# Tuning a minibinder against an Asgard protein

The target is a pyridoxamine 5'-phosphate oxidase N-terminal domain-containing protein from the Asgard group.

Target sequence: MKCMKIEDVIDYFKTQPLMYLATIDGDKPKVRPMTLIYHKDTCWFVSIAGRKKIKELEANSFVEFAINPQDREDMSTIRGTGKTILIDDAEIRQDLANAIPWFDGYWESAEDPRFYLYKIDLEKISVQIPVKRDIHIFDLKTGDTEIKSE

Starting binder: SELEEVRKMVFKGLIGLLRKLERGEVSSEEGQKIFFNYVIQLFDLEDEDVLRFAAQLMRVYVEYKPSGDAKALVRDILERFYPEEYERYRQ

Backbone model:
């Protein structure tokens, strides 16, 4: 059985899994289901204009997400923490519009002003390893990995 | 109302998805995933009627999950929740 590496978690992100994304609304937490989009070594998510999370993220860019891989036995609860960046670069917006299979159900084009694209600048990822009863913590700013026993 | 605006947006998205499925541009497995992603975004809203509608769509999704038949899923939703609009589209 091979040791869990960050690449194993990233490979799971490539499936565009359901995540529960937490944001801050003043002093209150807010959470909703979202699709995690992994593209070109980066995690992203999208929103249509008018959603409450847009104002929340404008005021406070810190996020946490949780993913529960229900189709895996080698990993469970994945948590990611970081900061969001609203993307207005036309080339990046077009690239993501092309990469999202359900894009045209919501937006007419990458120039659509109702299309909100966020990059997640990840700082840490943790993953629960059920068989070993370990938590692997990957610090993406330092490159360090910490393993804690449950 | 927020529900009526959501219903119009969902109808447009489902028609687009159905066309892709009918033309073979997406597989049935891809179509089910596109549908799931499209509906899950509705749970970001707080309007009770929208959430009830989204739950109804998700219940039909679960019914079709064993067969994996995305065309049947989308057609059933259109017939069930959009009978007049879908009939006009088919003209």
């Amino acid at each position: 059985m091979k040791c869990m590496k960050i690449e194993d978690v990233i490979d799971y992100f490539k499936t565009q899994p359901l995540m529960y994304l937490a944001t801050i609304d003043g002093d209150k937490p807010k959470v909703r289901p979202m699709t995690l989009i992994y593209h070109k070594d980066t995690c992203w998510f999208v929103s249509i204009a008018g959603r409450k999370k847009i104002k929340e993220l404008e005021a406070n860019s810190f996020v946490e997400f949780a993913i529960n891989p229900q189709d895996r036995e080698d990993m469970s609860t994945i948590r990611g923490t970081g900061k969001t960046i609203l993307i207005d670069d036309a080339e990046i917006r077009q690239d993501l519009a092309n990469a999202i299979p359900w894009f045209d159900g919501y937006w007419e084009s990458a120039e659509d002003p109702r299309f909100y694209l966020y990059k997640i600048d990840l700082e840490k990822i943790s993953v629960q390893i059920p068989v070993k009863r370990d938590i692997h913590i990957f610090d993406l700013k330092t490159g360090d990995t910490e393993i804690k026993s449950e | 109302s927020e529900l009526e605006e959501v219903r119009k947006m969902v109808f447009k998205g489902l028609i687009g998805l159905l066309r892709k499925l009918e033309r073979g541009e997406v597989s049935s497995e891809e179509g089910q995933k596109i549908f799931f992603n499209y509906v899950i975004q509705l749970f970001d809203l707080e309007d009770e009627d929208v959430l009830r509608f989204a739950a109804q769509l998700m219940r039909v999704y679960v019914e079709y999950k064993p067969s994996g038949d995305a065309k049947a899923l989308v057609r059933d939703i259109l017939e069930r929740f959009y009978p007049e609009e879908y009939e006009r589209y088919r003209q």

All structures and binding changes here are computational predictions, not measurements.

## Step 1: position 56

Would glutamate in place of the binder's Gln56 be a gain or a loss for binding?

Prediction: Neither one. This helix 3 position makes no lasting target contact with either side chain, which probably explains the indifference. The starting design remains the reference, the best design so far.

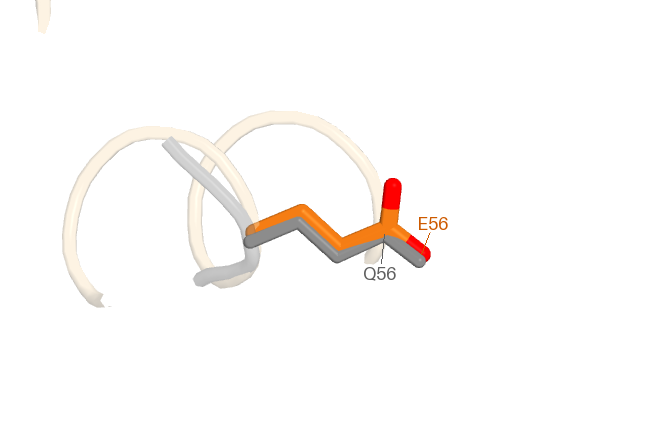
Glutamate in place of Gln56, with old side chains gray, new ones orange and target residues blue in the close-ups, though none of the target is near enough to appear here. Throughout, dashed lines are the polar contacts of just the one model drawn; the text goes by what most predictions agree on, which may be fewer bonds.

## Step 2: position 38

How does glutamine in place of the binder's Tyr38, on helix 2, affect binding strength?

Prediction: It is essentially unaffected. Tyrosine lies against target Gly105 and Tyr106 and hydrogen-bonds to the Gly105 backbone. Glutamine loses Gly105 but keeps the Tyr106 packing and the backbone hydrogen bond to that residue, suggesting the ring is dispensable. The reference stands.

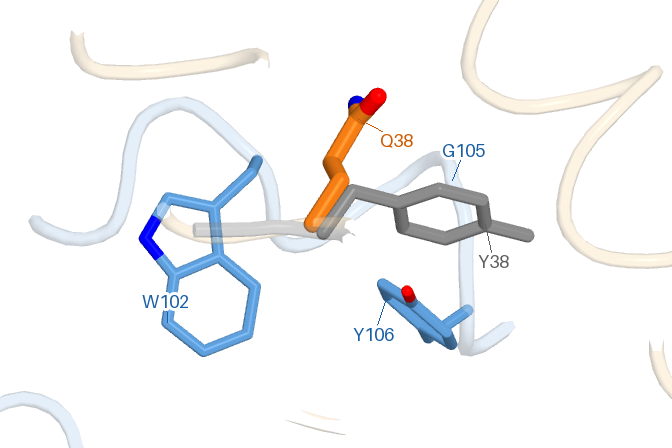
Glutamine in place of Tyr38, beside target Trp102, Gly105 and Tyr106.

## Step 3: positions 38 and 45

Can leucine in place of the binder's Tyr38, with serine in place of Leu45, be regarded as beneficial?

Prediction: Yes, it is beneficial. Leu38 trades target Gly105 for Trp102 while retaining Tyr106, plausibly a good hydrophobic fit against these rings. In the loop, Ser45 only grazes target Arg51, where leucine rested, and binder Glu2 now forms a salt bridge with that arginine. Either substitution could be responsible, and both enter the reference.

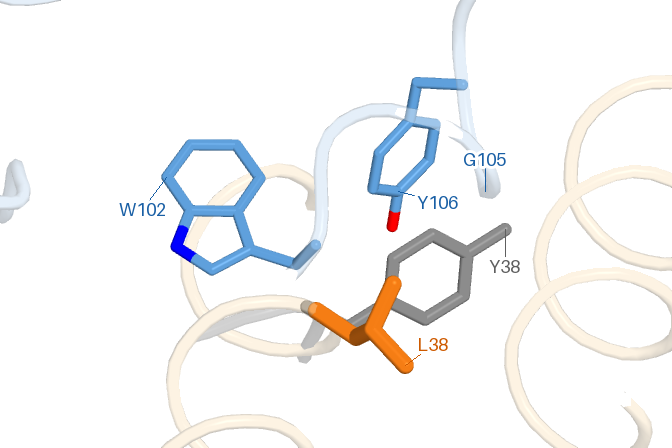
Leucine in place of Tyr38, beside target Trp102, Gly105 and Tyr106.

## Step 4: positions 12 and 34

If the binder carried tyrosine in place of both Lys12 and Ile34, would binding get stronger?

Prediction: No, it would stay about the same. On helix 1, Tyr12 forfeits lysine's salt bridge to target Glu108 and hydrogen bond to the Asp104 backbone. On helix 2, Tyr34 still covers target Pro101 and Trp102 and adds hydrogen bonds to Asp104 and the Gly105 backbone. Gains and losses may cancel, and neither substitution is kept.

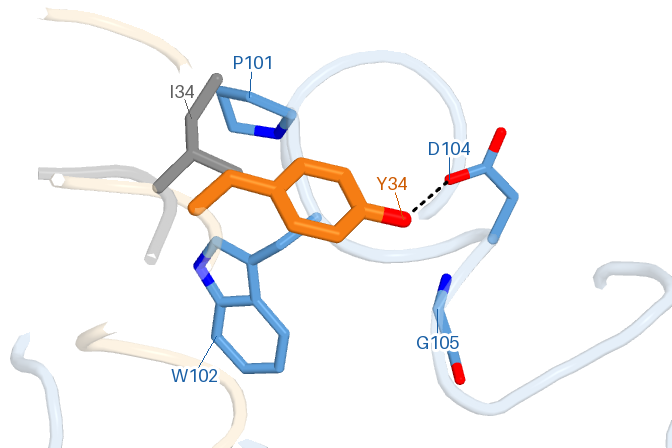
Tyrosine in place of Ile34, beside target Pro101, Trp102, Asp104 and Gly105.

## Step 5: position 9

With serine in place of Met9, is the binder a weaker or stronger partner?

Prediction: Stronger, it appears. Both side chains sit against target Tyr106 from helix 1, so the contacts offer no clear explanation. A smaller residue may let the helix settle more comfortably. Ser9 joins the reference.

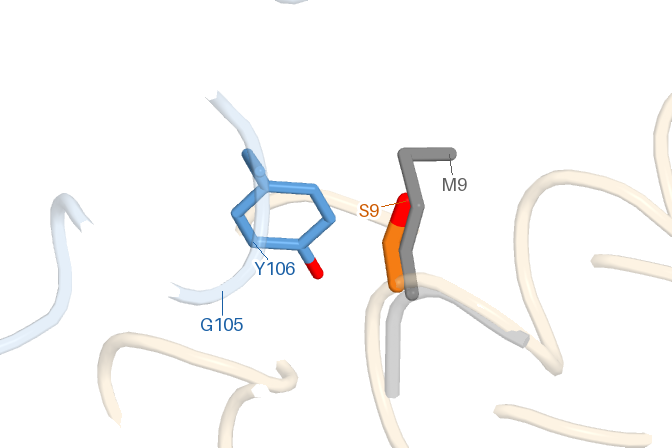
Serine in place of Met9, beside target Gly105 and Tyr106.

## Step 6: positions 9 and 56

Is methionine in place of the binder's Ser9, with glutamate in place of Gln56, a downgrade?

Prediction: Yes, a downgrade. Met9 still meets target Tyr106, but binder Lys12 loses its hydrogen bond to the target's Asp104 backbone. Glu56 remains out of contact and was neutral alone, so methionine is the likely cause. Both are dropped.

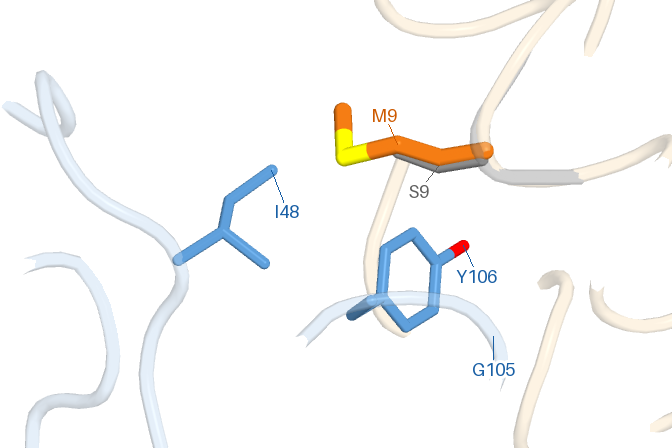
Methionine in place of Ser9, beside target Ile48, Gly105 and Tyr106.

## Step 7: positions 33 and 34

Would glutamate in place of both Lys33 and Ile34 on the binder's helix 2 be a gain or a loss?

Prediction: Neither one. Glu33 gives up lysine's hydrogen bond to the target's Thr15 backbone, while Glu34 lies against target Pro101 and Trp102 as isoleucine does. These positions seem tolerant of charge. The reference is unchanged.

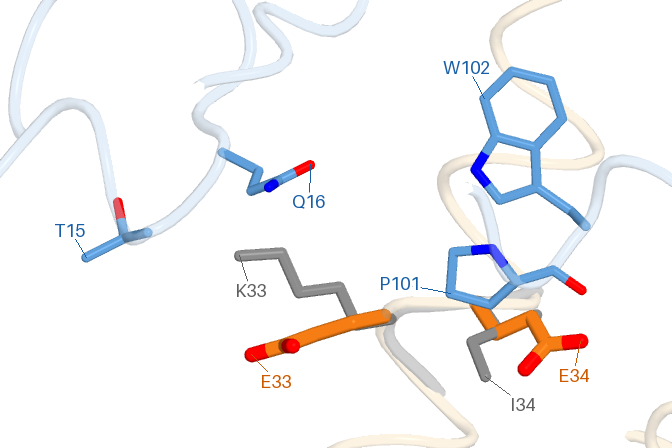
Glutamates in place of Lys33 and Ile34, beside target Thr15, Gln16, Pro101 and Trp102.

## Step 8: position 20

What does leucine in place of the binder's Lys20, on helix 1, do to binding strength?

Prediction: Very little. Leucine cannot reproduce lysine's hydrogen bond to the target's Pro101 backbone and finds no other partner, so that bond probably contributes little. Lys20 stays.

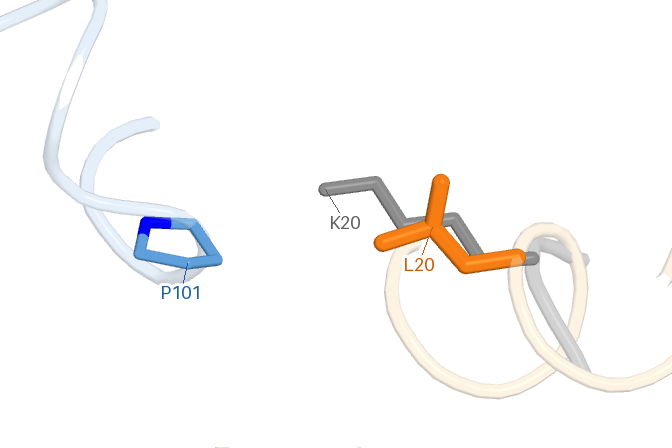
Leucine in place of Lys20, beside target Pro101.

## Step 9: positions 38 and 46

Does the binder benefit from tyrosine in place of Leu38 and tryptophan in place of Glu46?

Prediction: No, the pair is strongly detrimental. Tyr38 adds contact with target Gly105, but Trp46, in the loop, loses glutamate's salt bridge to target Lys52 and hardly reaches it. Binder Phe36 and Asp44's helix 2 neighbourhood may be disturbed too, since packing against target Leu18 and Thr35 falls away. Crowding at 38 or the missing charge could be responsible, and both substitutions are discarded.

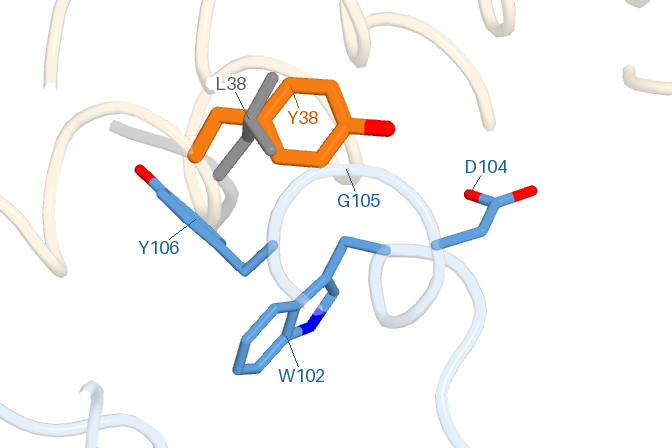
Tyrosine in place of Leu38, beside target Trp102, Asp104, Gly105 and Tyr106.

## Step 10: positions 9 and 38

If the binder carried isoleucine in place of Ser9 and tryptophan in place of Leu38, would binding strengthen?

Prediction: No, it would weaken greatly. Ile9 keeps the contact with target Tyr106, and Trp38 adds Gly105 packing and a hydrogen bond to the target's Trp102 backbone. Yet binder Lys12 again loses its bond to target Asp104. Enlarging both side chains may overfill the space around Tyr106. The reference holds.

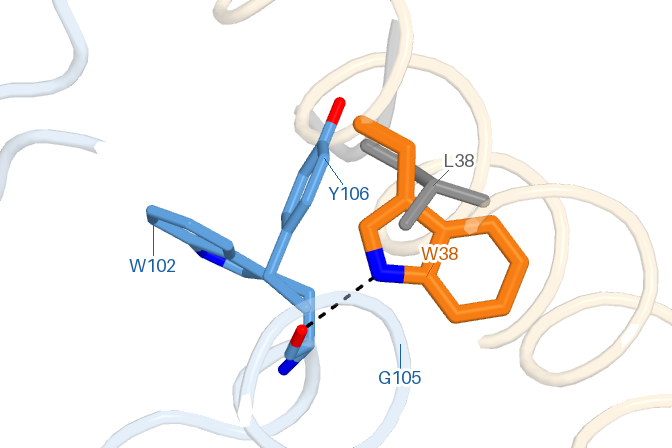
Tryptophan in place of Leu38, beside target Trp102, Gly105 and Tyr106.

## Step 11: position 12

Does arginine in place of Lys12 make the binder a weaker or stronger partner?

Prediction: Apparently neither. Arginine loses the salt bridge to target Glu108 but hydrogen-bonds to the backbone of Gly105 as well as Asp104, perhaps an even exchange. Lys12 is retained.

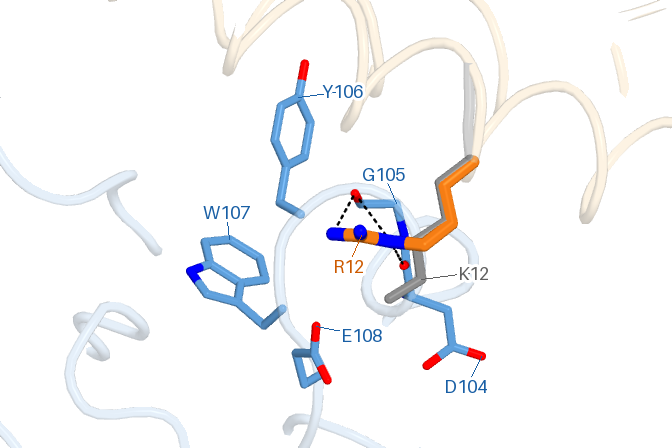
Arginine in place of Lys12, beside the target stretch from Asp104 to Glu108.

## Step 12: positions 40 and 44

Should threonine in place of the binder's Ile40, with alanine in place of Asp44, count as a downgrade?

Prediction: Yes, a downgrade. On helix 2, Thr40 touches target Met34 instead of Leu18 and Pro33. In the loop, Ala44 still meets target Arg32 but cannot form aspartate's salt bridges to it and Lys53. Reduced hydrophobic cover and lost charge pairing are both plausible causes. Neither substitution is kept.

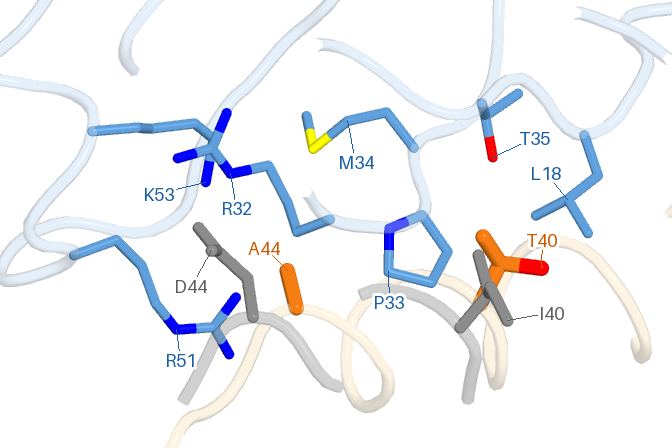
Threonine in place of Ile40 and alanine in place of Asp44, beside target residues including Leu18, Arg32, Pro33, Met34 and Lys53.

## Step 13: positions 37 and 41

Would aspartate in place of the binder's Asn37, with methionine in place of Gln41, be a gain or a loss?

Prediction: A gain. On helix 2, Asp37 preserves asparagine's hydrogen bond to target Thr35 and its packing against Thr35 and Trp102. Met41 surrenders glutamine's bond to Thr35 but reaches beyond target Trp102 and Tyr106 to Val46, Ser47 and Trp107. A flexible nonpolar chain seems suited to that pocket, although the pairing prevents crediting it alone. Both enter the reference.

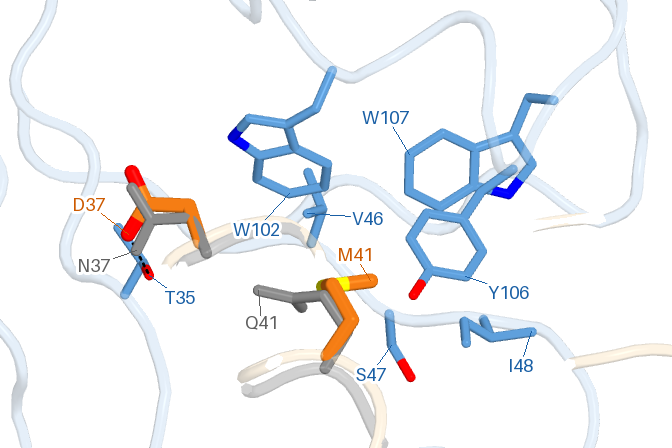
Aspartate in place of Asn37 and methionine in place of Gln41, beside target residues including Thr35, Val46, Trp102, Tyr106 and Trp107.

## Step 14: positions 2 and 9

How do proline in place of the binder's Glu2 and arginine in place of Ser9 affect binding strength?

Prediction: It decreases. Pro2, near the start of helix 1, loses the salt bridge to target Arg51. Arg9 hydrogen-bonds to the target's Tyr106 backbone but brings positive charge near Arg114, and binder Lys12 loses hold of target Asp104 and Gly105. Lost attraction, repulsion and bulk could each contribute. The reference stands.

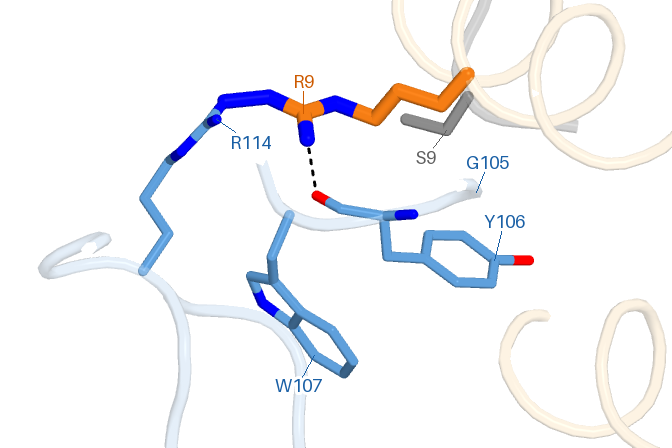
Arginine in place of Ser9, beside target Gly105, Tyr106, Trp107 and Arg114.

## Step 15: position 42

Is methionine in place of the binder's Leu42, on helix 2, beneficial?

Prediction: No, it is inconsequential. Leucine rests on target Tyr106, whereas methionine merely brushes it and Arg51, so this packing appears secondary. Leu42 stays.

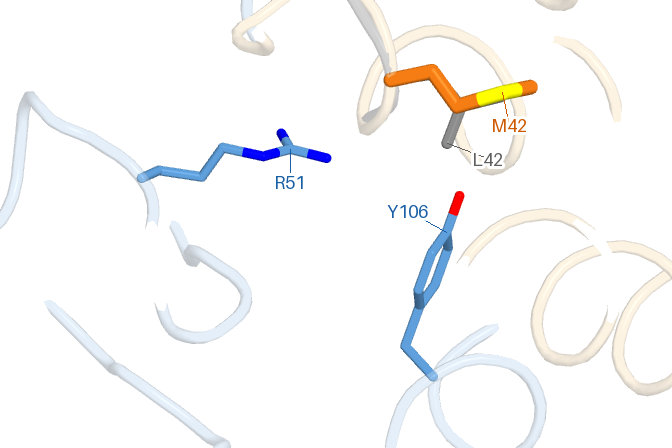
Methionine in place of Leu42, beside target Arg51 and Tyr106.

## Step 16: positions 12 and 38

If the binder carried serine in place of Lys12 and tyrosine in place of Leu38, would binding get stronger?

Prediction: No, it would weaken instead. Serine is too short to keep lysine's contacts with target Asp104, Gly105 and Glu108. Tyr38 gains packing and a hydrogen bond at Gly105. Because Lys12 was replaced without cost in steps 4 and 11, suspicion leans toward the ring at 38, without proof. Both are dropped.

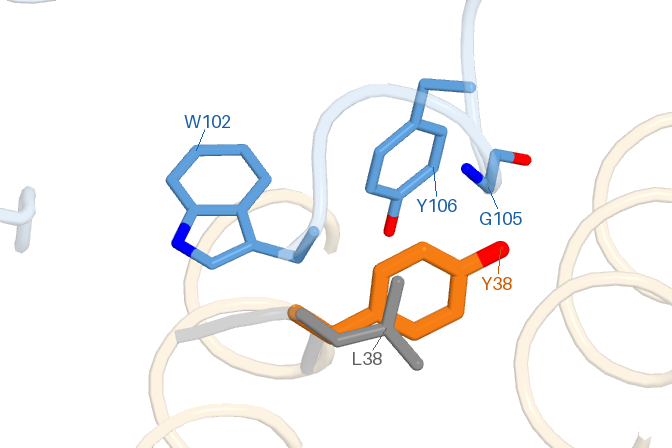
Tyrosine in place of Leu38, beside target Trp102, Gly105 and Tyr106.

## Step 17: position 9

With alanine in place of Ser9, is the binder a weaker or stronger partner?

Prediction: Apparently neither. Alanine meets target Tyr106 just as serine does, suggesting that small size matters more than the hydroxyl. Ser9 remains.

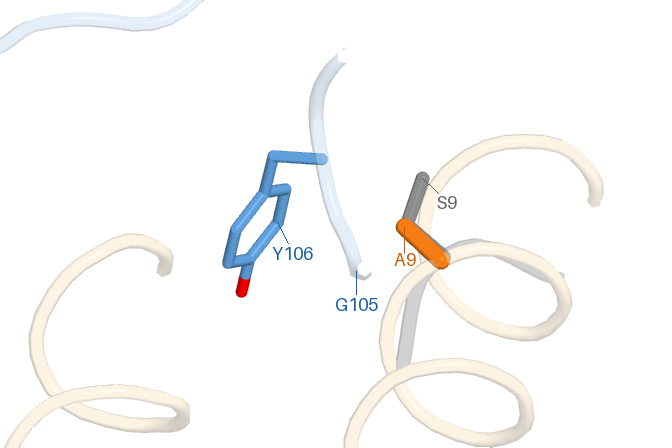
Alanine in place of Ser9, beside target Gly105 and Tyr106.

## Step 18: positions 12 and 41

Is arginine in place of the binder's Lys12, with glutamine in place of Met41, a downgrade?

Prediction: No, essentially a lateral move. Arg12 hydrogen-bonds to the target's Gly105 backbone but loses Asp104 and Glu108. Gln41 retains target Trp102 and Tyr106 while withdrawing from Val46, Ser47 and Trp107. Methionine's extra packing thus seems optional, and Asp37 may deserve more credit for step 13 than its contacts suggest. The reference is unchanged.

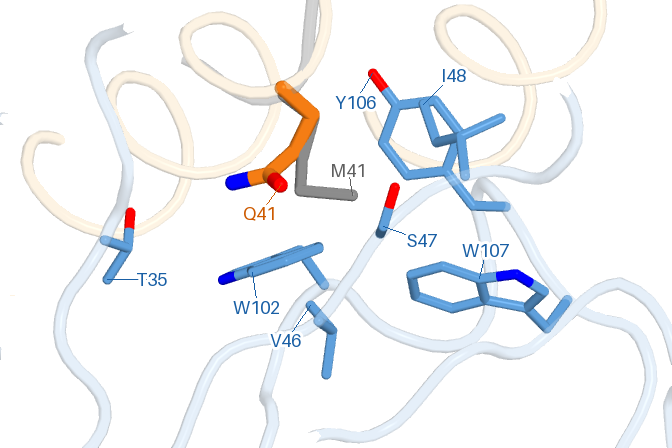
Glutamine in place of Met41, beside target residues including Val46, Ser47, Trp102, Tyr106 and Trp107.

## The resulting design

The best design comes from step 13 and carries Ser9, Asp37, Leu38, Met41 and Ser45. It is predicted to bind far better than the starting binder, with a confidently modelled interface.

Final binder: SELEEVRKSVFKGLIGLLRKLERGEVSSEEGQKIFFDLVIMLFDSEDEDVLRFAAQLMRVYVEYKPSGDAKALVRDILERFYPEEYERYRQ

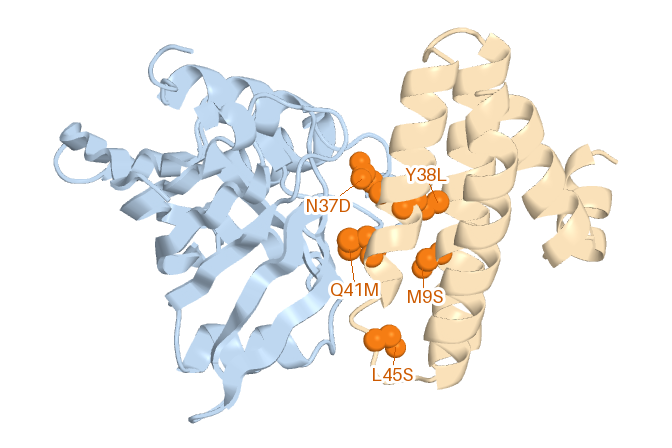
The final complex, with the target pale blue, the binder pale orange and side chains that differ from the start as orange spheres.

## What this target wants

The predictions favor a close fit around target Trp102 and Tyr106. On the binder, that means serine or alanine at 9 and a medium-sized residue such as leucine at 38, which arrived together with Ser45. They also favor aspartate at 37, facing target Thr35, alongside methionine or possibly glutamine at 41.

Beyond that patch, they support keeping the binder's hydrophobic Ile40 against target Leu18 and Met34, and its acidic Glu2, Asp44 and Glu46 near the target's basic Arg32, Arg51, Lys52 and Lys53. Each was replaced only within a pair, so their individual importance is uncertain. Binder positions 20, 33, 34, 42 and 56 tolerate the substitutions tried, and 12 accepts arginine.

The predictions argue against bulk at 9, aromatic rings at 38 and stripping away the acidic residues, even when a variant gains new contacts.